# Fitting a nanobody to a DUF86 domain-containing protein

A surface that mixes charged and oily side chains poses a chemical problem: a binder has to cover the nonpolar groups without stripping water from polar ones that are then left unpaired. The site studied here, on a bacterial DUF86 domain-containing protein, was such a surface, built from helices and loops. Every structure and binding effect described came from computation, not laboratory measurement.

Target sequence: MRDYKLYLSDILESAKKILDYTKNITYDEFMLDSKTIDAVVRNLEIIGEAANKIPEKITALYPEIPWRSMIGMRNLLVHEYFGVSIKIIWETIKRDIPDLIKKIENINL

Starting nanobody: QVQLQESGGGLVQPGGSLRLSCAASGSVSRISGMGWYRQPPGKQREWVATIMNLDWTYYADSVKGRFAISRDNAKNTVYLQMNDLKPEDTAVYYCNAIDEDGQSWGQGTQVTVSS

Backbone model:
């Protein structure tokens, strides 16, 4: 049996990296920064991979956490056939990642 | 394999509204996201909107505030409510679905906005 708390820690760590990498930059600056975009994309993939490994009996205890959305984002990024809009990534950083961090920190790890 | 069927396209005047539907069938339990793309006449296919599960929604700047994407998981259907339609919204609209193995695409539905 894997300890799901390790996967939750992975999600939290990667989400915090995303915020750290993108603090104090604008959307226009982000669009031109391919290195930062690549780092954010990799961490979004890590988040979705870790969410996918958490057992349903655990995810059912925390329905407020967007488990399926995290998995969906990873699936989009690895399988995008027509390109992923940088706008999708940016809105996730600004709107959804801070909310995700808050929700995971409310779990007593 | 996932099959996608779009409906709801048609001819509408500027300022009008349409609601597109895309019903998914087949291996639908693994679908994690759905979205809409469009191909205007003589142009490349462009992204319109995406919904991850039921809650993470995203829009292209050209449609934000006018279009709304939603999903009914019980019916395995995604919707695109299109309001305040403009001639530049004229396109073939394609639904897509995303799972761990890749993407599936519908056949497209024509939307024409003409005065």
């Amino acid at each position: 049996m894997r300890d799901y708390k390790l996967y939750l820690s992975d999600i939290l760590e990667s989400a915090k990296k995303i915020l750290d990498y993108t603090k104090n930059i604008t959307y226009d600056e982000f669009m031109l920064d391919s290195k930062t975009i690549d780092a954010v994309v990799r961490n979004l993939e890590i988040i979705g991979e870790a969410a996918n490994k958490i057992p349903e009996k655990i995810t059912a205890l925390y329905p407020e956490i967007p488990w399926r959305s995290m998995i969906g984002m990873r699936n989009l990024l690895v399988h995008e056939y027509f390109g992923v809009s940088i706008k999708i990534i940016w809105e996730t950083i600004k709107r959804d990642i801070p909310d995700l961090i808050k929700k995971i920190e409310n779990i007593n790890l | 394999q996932v099959q996608l069927q779009e409906s709801g396209g048609g001819l509408v005047q500027p300022g009008g509204s349409l609601r597109l539907s895309c019903a998914a069938s087949g291996s639908v339990s693994r679908i994690s996201g759905m979205g809409w793309y469009r191909q205007p006449p003589g142009k490349q296919r462009e992204w319109v909107a995406t919904i991850m599960n039921l809650d993470w929604t995203y829009y292209a700047d050209s449609v934000k505030g006018r279009f709304a994407i939603s999903r009914d998981n019980a019916k395995n259907t995604v919707y695109l409510q299109m309001n305040d339609l403009k001639p530049e919204d004229t396109a073939v609209y394609y639904c897509n679905a995303i799972d761990e193995d890749g993407q599936s695409w519908g056949q497209g539905t024509q939307v024409t906005v003409s005065s």

Residues were numbered sequentially along each chain, not by an antibody scheme. The binder met the target through its three CDR loops and part of its framework. Each mutant was built on the running best and compared with it.

## Mutant 1: D99T

Following D99T, the complex showed improved predicted binding. This CDR3 position only grazed target N75 and H79, whether it held aspartate or threonine, so the contacts did not explain the gain. Removing a charge near the interface may have helped. The edit was carried forward.

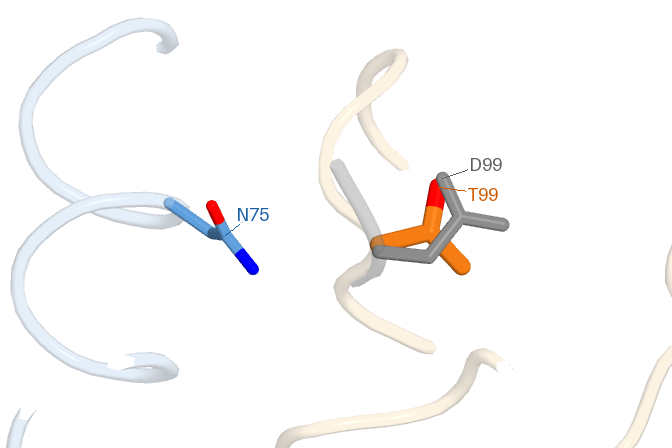
D99T is shown near target N75, with the old side chain gray, the new one orange and target residues blue. These views use one predicted model apiece and draw its polar contacts as dashes; the description keeps to bonds found in a majority of the models.

## Mutant 2: I98D

With I98D, predicted binding went down sharply. The CDR3 isoleucine had rested against target N75 and L76; with aspartate, no reliable binding arrangement emerged. A carboxylate is costly to pull out of water and probably made a poor neighbor for the leucine. The edit was dropped.

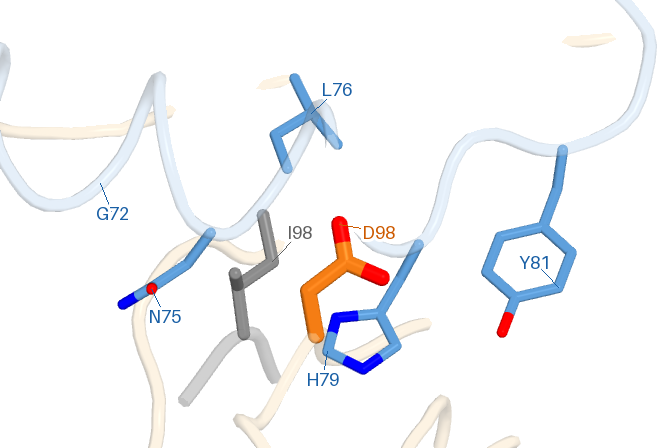
I98D is shown with target N75, L76 and H79.

## Mutant 3: Y58P

Owing to Y58P, the modelled complex weakened greatly. In CDR2, tyrosine had lain against target M73, I88, E91 and T92 and hydrogen-bonded to T92 and D96. The proline mutant could not be placed with confidence. Proline lacks both the aromatic ring and the hydroxyl, and it constrains the backbone, any of which could have mattered. Y58 stayed.

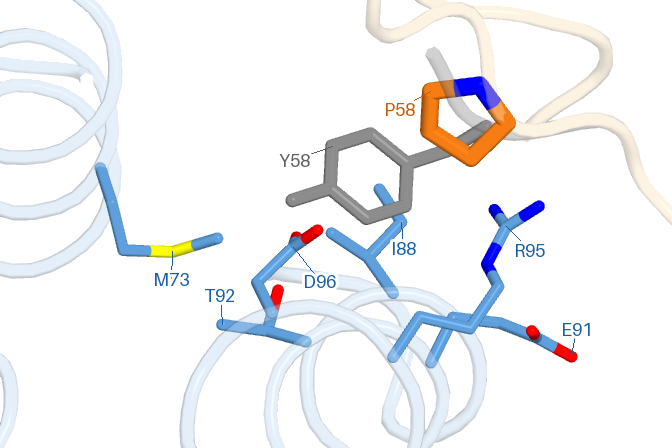
Y58P is shown with target I88, E91, T92 and D96.

## Mutant 4: S32D, G33A and E100R

As far as predicted binding went, S32D, G33A and E100R together were beneficial. In CDR1, D32 kept serine's hydrogen bond to target N75 and added packing against G72 and N75, while A33 brushed target L76. In CDR3, E100 had made only glancing contacts, whereas R100 pressed on target N75 and hydrogen-bonded to H79 through its backbone.

Binder I98 also reached target H79 and E80, and binder Y37 hydrogen-bonded to E80, although Y58 lost touch with target M73. A closer fit around N75 may have been responsible, but no single edit could be credited. All three entered the running best.

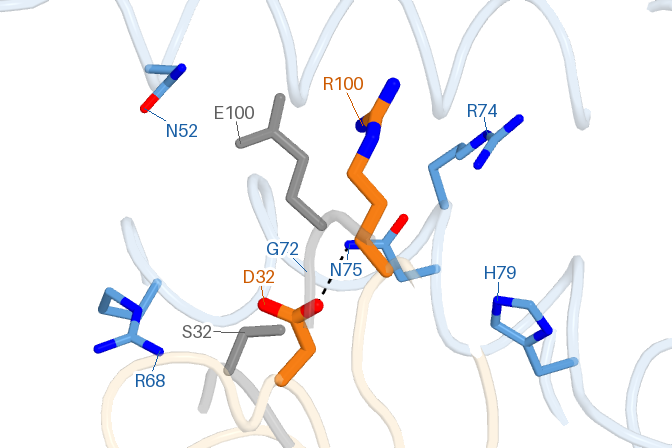
S32D and E100R are shown with target G72, R74, N75 and H79.

## Mutant 5: M52L, I98D and G102R

When M52L, I98D and G102R were put into the binder, predicted affinity fell steeply. In CDR2, L52 kept methionine's contacts with target S69, G72 and M73 but missed L76. D98 hydrogen-bonded to target H79 while giving up N75, L76 and E80. In CDR3, R102 lost the backbone hydrogen bond that glycine had made to H79.

Both 52 and 98 had thus let go of target L76. I98D was the likeliest cause, given its earlier effect alone. The set was discarded.

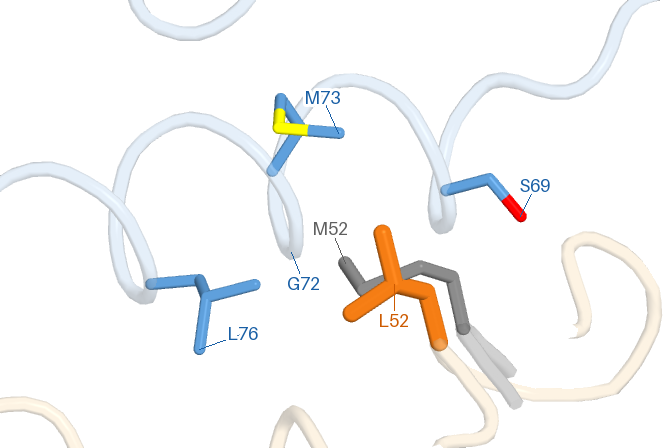
M52L is shown with target S69, G72, M73 and L76.

## Mutant 6: A33L, D55L and Y58L

For A33L, D55L and Y58L, the predicted outcome was a large loss of affinity, with no dependable placement of the binder. Previously, A33 had skimmed target L76, D55 in CDR2 had touched P66 and hydrogen-bonded to S69, and Y58 had hydrogen-bonded to T92. Leucine side chains cannot form such bonds, so the added nonpolar surface may have come at the cost of polar partners. None was kept.

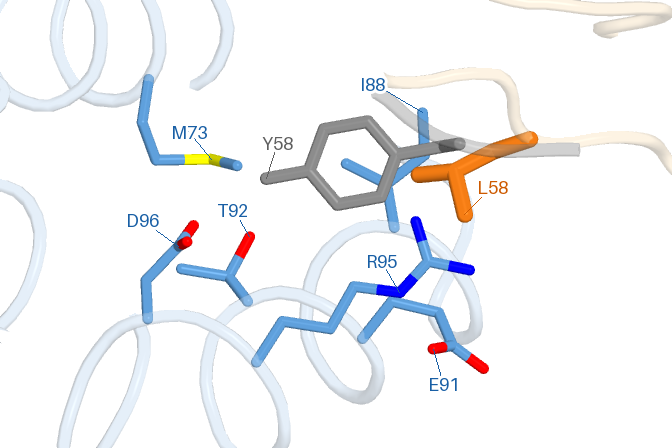
Y58L is shown with target I88, E91 and T92.

## Mutant 7: M52L, D55R and T57I

Following M52L, D55R and T57I, all in CDR2, the complex showed better predicted binding. L52 again held target S69, G72 and M73 without L76. R55 traded aspartate's bond to S69 for hydrogen bonds to the backbone of target P63 and E64. Arginine's long, donor-rich side chain suits exposed loop carbonyls, though here it also approached the like charge of target K103. I57 preserved the backbone hydrogen bond to target R95.

In CDR1, D32 left target G72 and N75 for a salt bridge with R68 and contact with I71, and A33 settled against G72. The individual contributions were not separable, but M52L was evidently tolerable here. All three edits were carried forward.

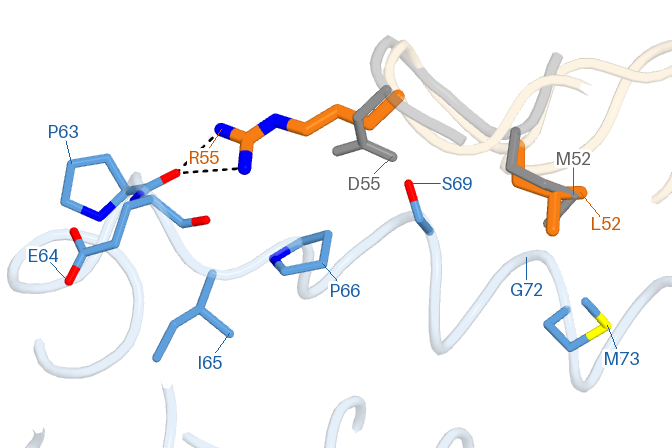
M52L and D55R are shown with target P63, E64, P66, S69 and M73.

## Mutant 8: A33P, L52V and N53E

With A33P, L52V and N53E, predicted binding went far down. P33 added contact with target L76, but the shorter V52 lost M73 and the backbone hydrogen bond to S69. In CDR2, E53 still leaned on target R68 and gained a hydrogen bond to S69. New contacts therefore did not guarantee a better design. Valine's short reach or strain from proline might have outweighed them. The running best was unchanged.

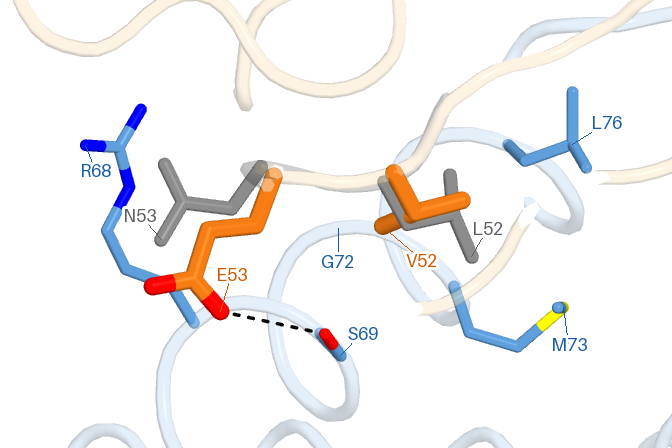
L52V and N53E are shown with target R68, S69 and M73.

## Mutant 9: I98D

Owing to I98D, now in the newer background, the complex was predicted to weaken severely. Aspartate hydrogen-bonded to target H79 but abandoned N75 and L76, and binder G102 lost its backbone bond to H79. As before, nonpolar packing seemed worth more here than a charged group could offer. I98 stayed.

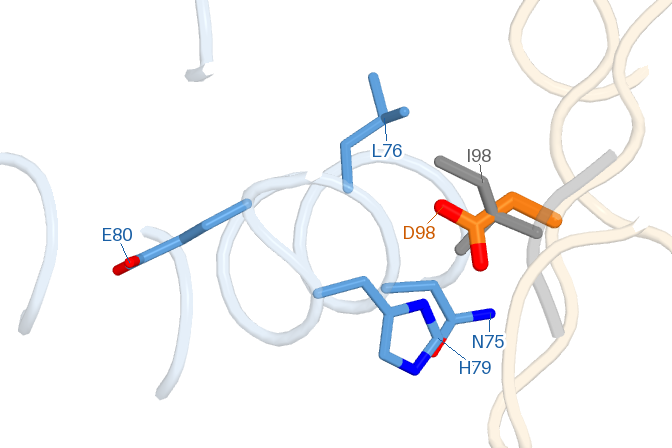
I98D is shown with target N75, L76, H79 and E80.

## Mutant 10: I57G, Y58L and R100Y

For predicted binding, I57G, Y58L and R100Y were highly detrimental, and no convincing complex was obtained. I57 had bonded through its backbone to target R95, Y58 had hydrogen-bonded to T92 and D96, and R100 had by now formed a salt bridge with target E49. Glycine may have loosened CDR2, while the other edits removed the hydroxyl and the positive charge. All three were dropped.

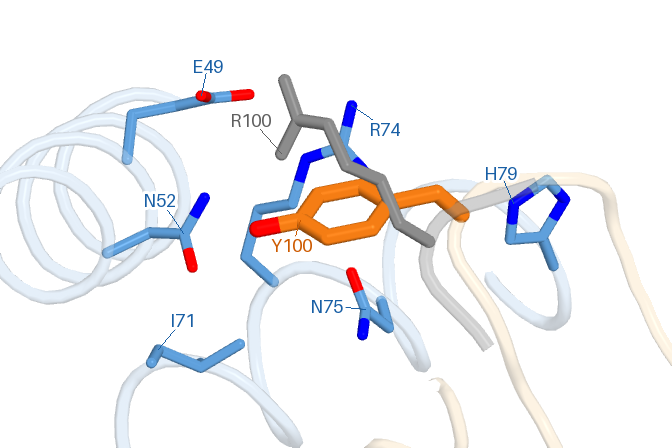
R100Y, laid onto the earlier design's pose, is shown with target E49, R74 and H79.

## Mutant 11: A33I, L52F and Y58S

When A33I, L52F and Y58S went into the binder, predicted affinity fell heavily and its position became uncertain. A33 and L52 had both sat against target G72, where a helix presents little more than backbone, so larger groups may have crowded it. Serine retained a hydroxyl at 58 but probably could not span the distance to target T92 and D96. None was retained.

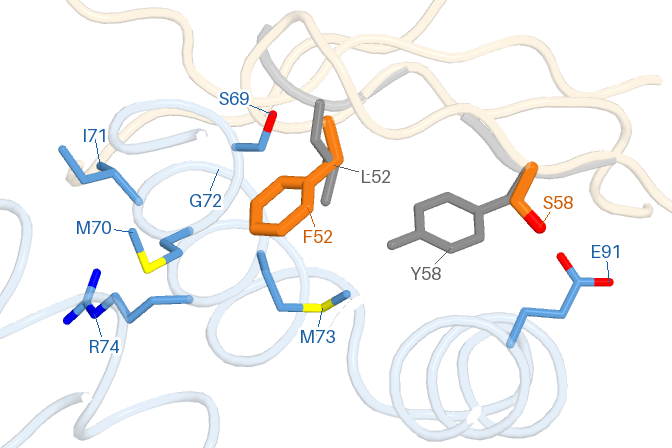
L52F and Y58S, laid onto the earlier design's pose, are shown with target S69, G72, M73 and E91.

## Mutant 12: N53V

For N53V, the prediction was a major loss of affinity. Valine touched target R68 just as asparagine had, so the local contact did not account for it. Elsewhere, binder D32 shifted from target I71 back to G72 and N75, A33 left G72, and R100 lost its salt bridge to target E49. Valine branches close to the backbone and may have distorted the CDR2 turn, shifting the binder. The edit was dropped.

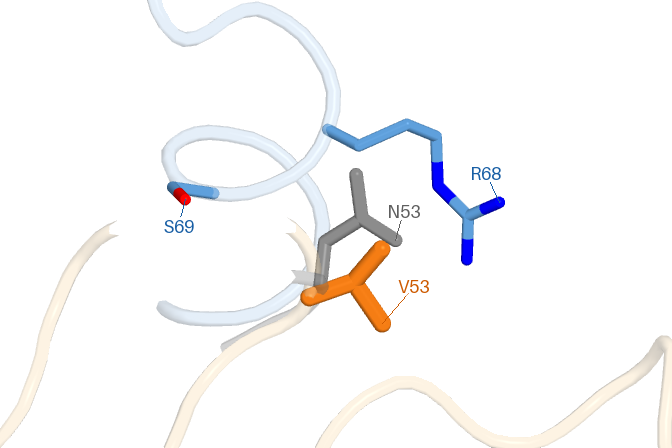
N53V is shown with target R68 and S69.

## Mutant 13: Y58M

Following Y58M, the complex showed greatly impaired predicted binding, with no trustworthy arrangement. Methionine could in principle have covered target I88, but it had no flat ring and no hydroxyl for T92 and D96. Since it lacks proline's backbone constraint, this mutant pointed to the tyrosine side chain itself as important. Y58 was kept.

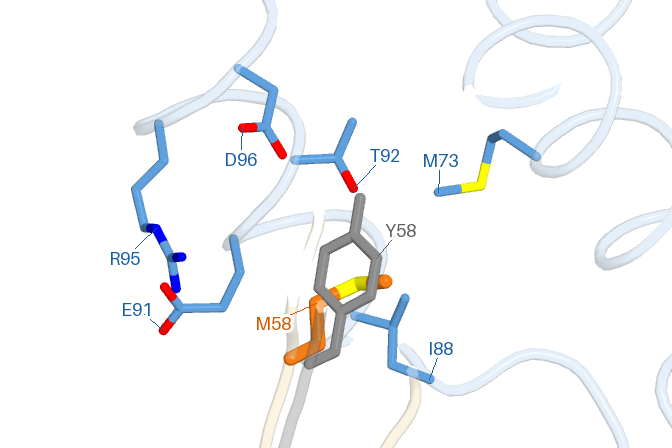
Y58M is shown with target I88, E91, T92 and D96.

## Mutant 14: R30K, W56I and Y58E

With R30K, W56I and Y58E, predicted binding dropped a long way, and the binder found no well-defined position. R30 in CDR1 had been near target R68, and lysine kept that like charge. W56 in CDR2 had spread over target P66, S69, M70, M73, T92 and D96, an area isoleucine was unlikely to cover. Glutamate at 58 would have faced the acidic target E91 and D96. Losing Y58 could alone have sufficed, so the other edits could not be judged. The set was discarded.

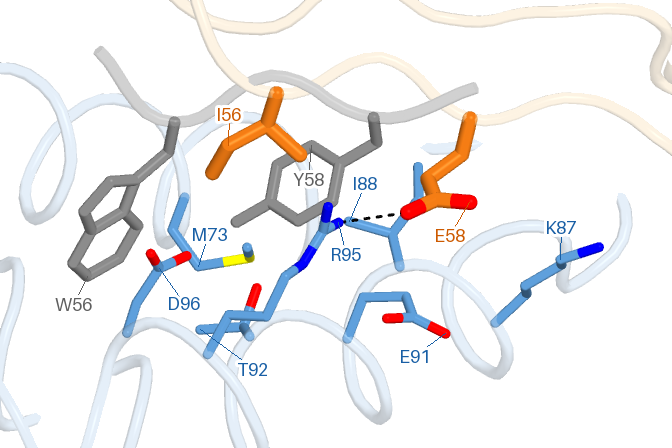
Y58E and W56I are shown with target M73, E91, T92 and D96.

## Mutant 15: N53G

Owing to N53G, the modelled complex strengthened. Glycine made only faint contact with target R68 and S69, yet binder I31 gained a backbone hydrogen bond to R68 and L52 reached target L76. Extra room or backbone freedom may have let the loops settle, which also fitted the poor results with valine and, in combination, glutamate. The edit was carried forward.

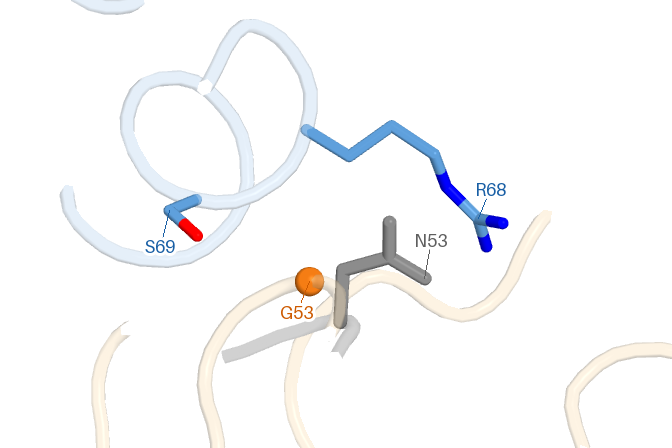
N53G is shown with target R68 and S69.

## Mutant 16: A33N, R55W and Q103M

As far as predicted binding went, A33N, R55W and Q103M were detrimental. N33 added a hydrogen bond to the backbone of target G72. W55 lay on target P66 but lost arginine's bonds to P63 and E64. In CDR3, M103 touched target E80 in place of glutamine's contact with Y81 and its bond to the H79 backbone. Binder L52 also slipped off target L76. The lost bonds plausibly outweighed the new one, and none of the edits was kept.

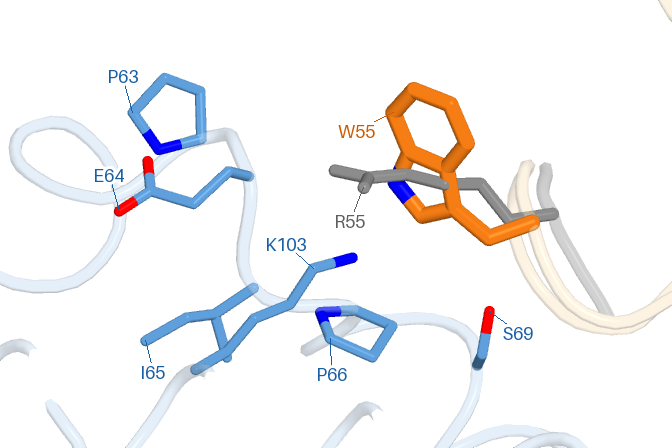
R55W is shown with target P63, E64, P66 and K103.

## The final design

Mutant 15 was the overall best, with far better predicted binding than the start and a confidently modelled interface. It carried S32D, G33A, M52L, N53G, D55R, T57I, D99T and E100R.

Final nanobody: QVQLQESGGGLVQPGGSLRLSCAASGSVSRIDAMGWYRQPPGKQREWVATILGLRWIYYADSVKGRFAISRDNAKNTVYLQMNDLKPEDTAVYYCNAITRDGQSWGQGTQVTVSS

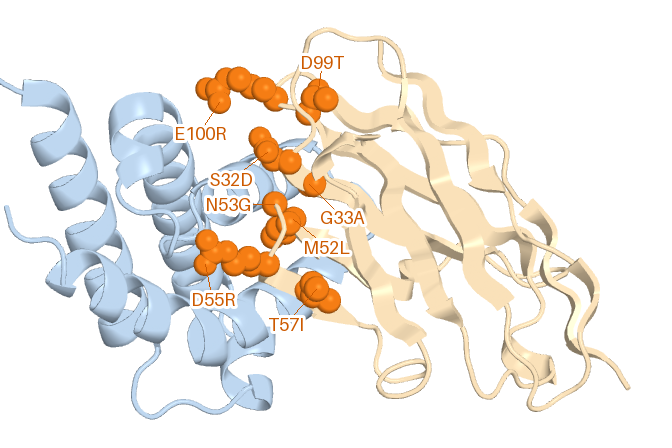
The final complex is shown with the target pale blue, the binder pale orange and the side chains that differ from the start as orange spheres.

## What the predictions favored

The firmest preferences were for tyrosine at binder position 58, with its ring by target I88 and E91 and its hydroxyl toward T92 and D96, and for a nonpolar residue such as isoleucine at 98, against target N75 and L76. Glycine was favored at 53, and threonine over aspartate at 99.

Other preferences rested on combined edits or contacts. Over target G72, the predictions favored a small alanine at binder 33 and leucine or methionine at 52, with a broad tryptophan nearby at 56. Around the rim, binder D32 paired with target R68, R100 with target E49, and R55 with the backbone of target P63 and E64. The unedited framework supplied W47 against target I88, and salt bridges from D61 and K64 to target K87 and E91.

The predictions argued against replacing binder Y58, placing aspartate at 98 or valine at 53, and, less certainly, enlarging 33. They favored filling nonpolar patches while keeping polar groups paired and leaving the loops room to settle.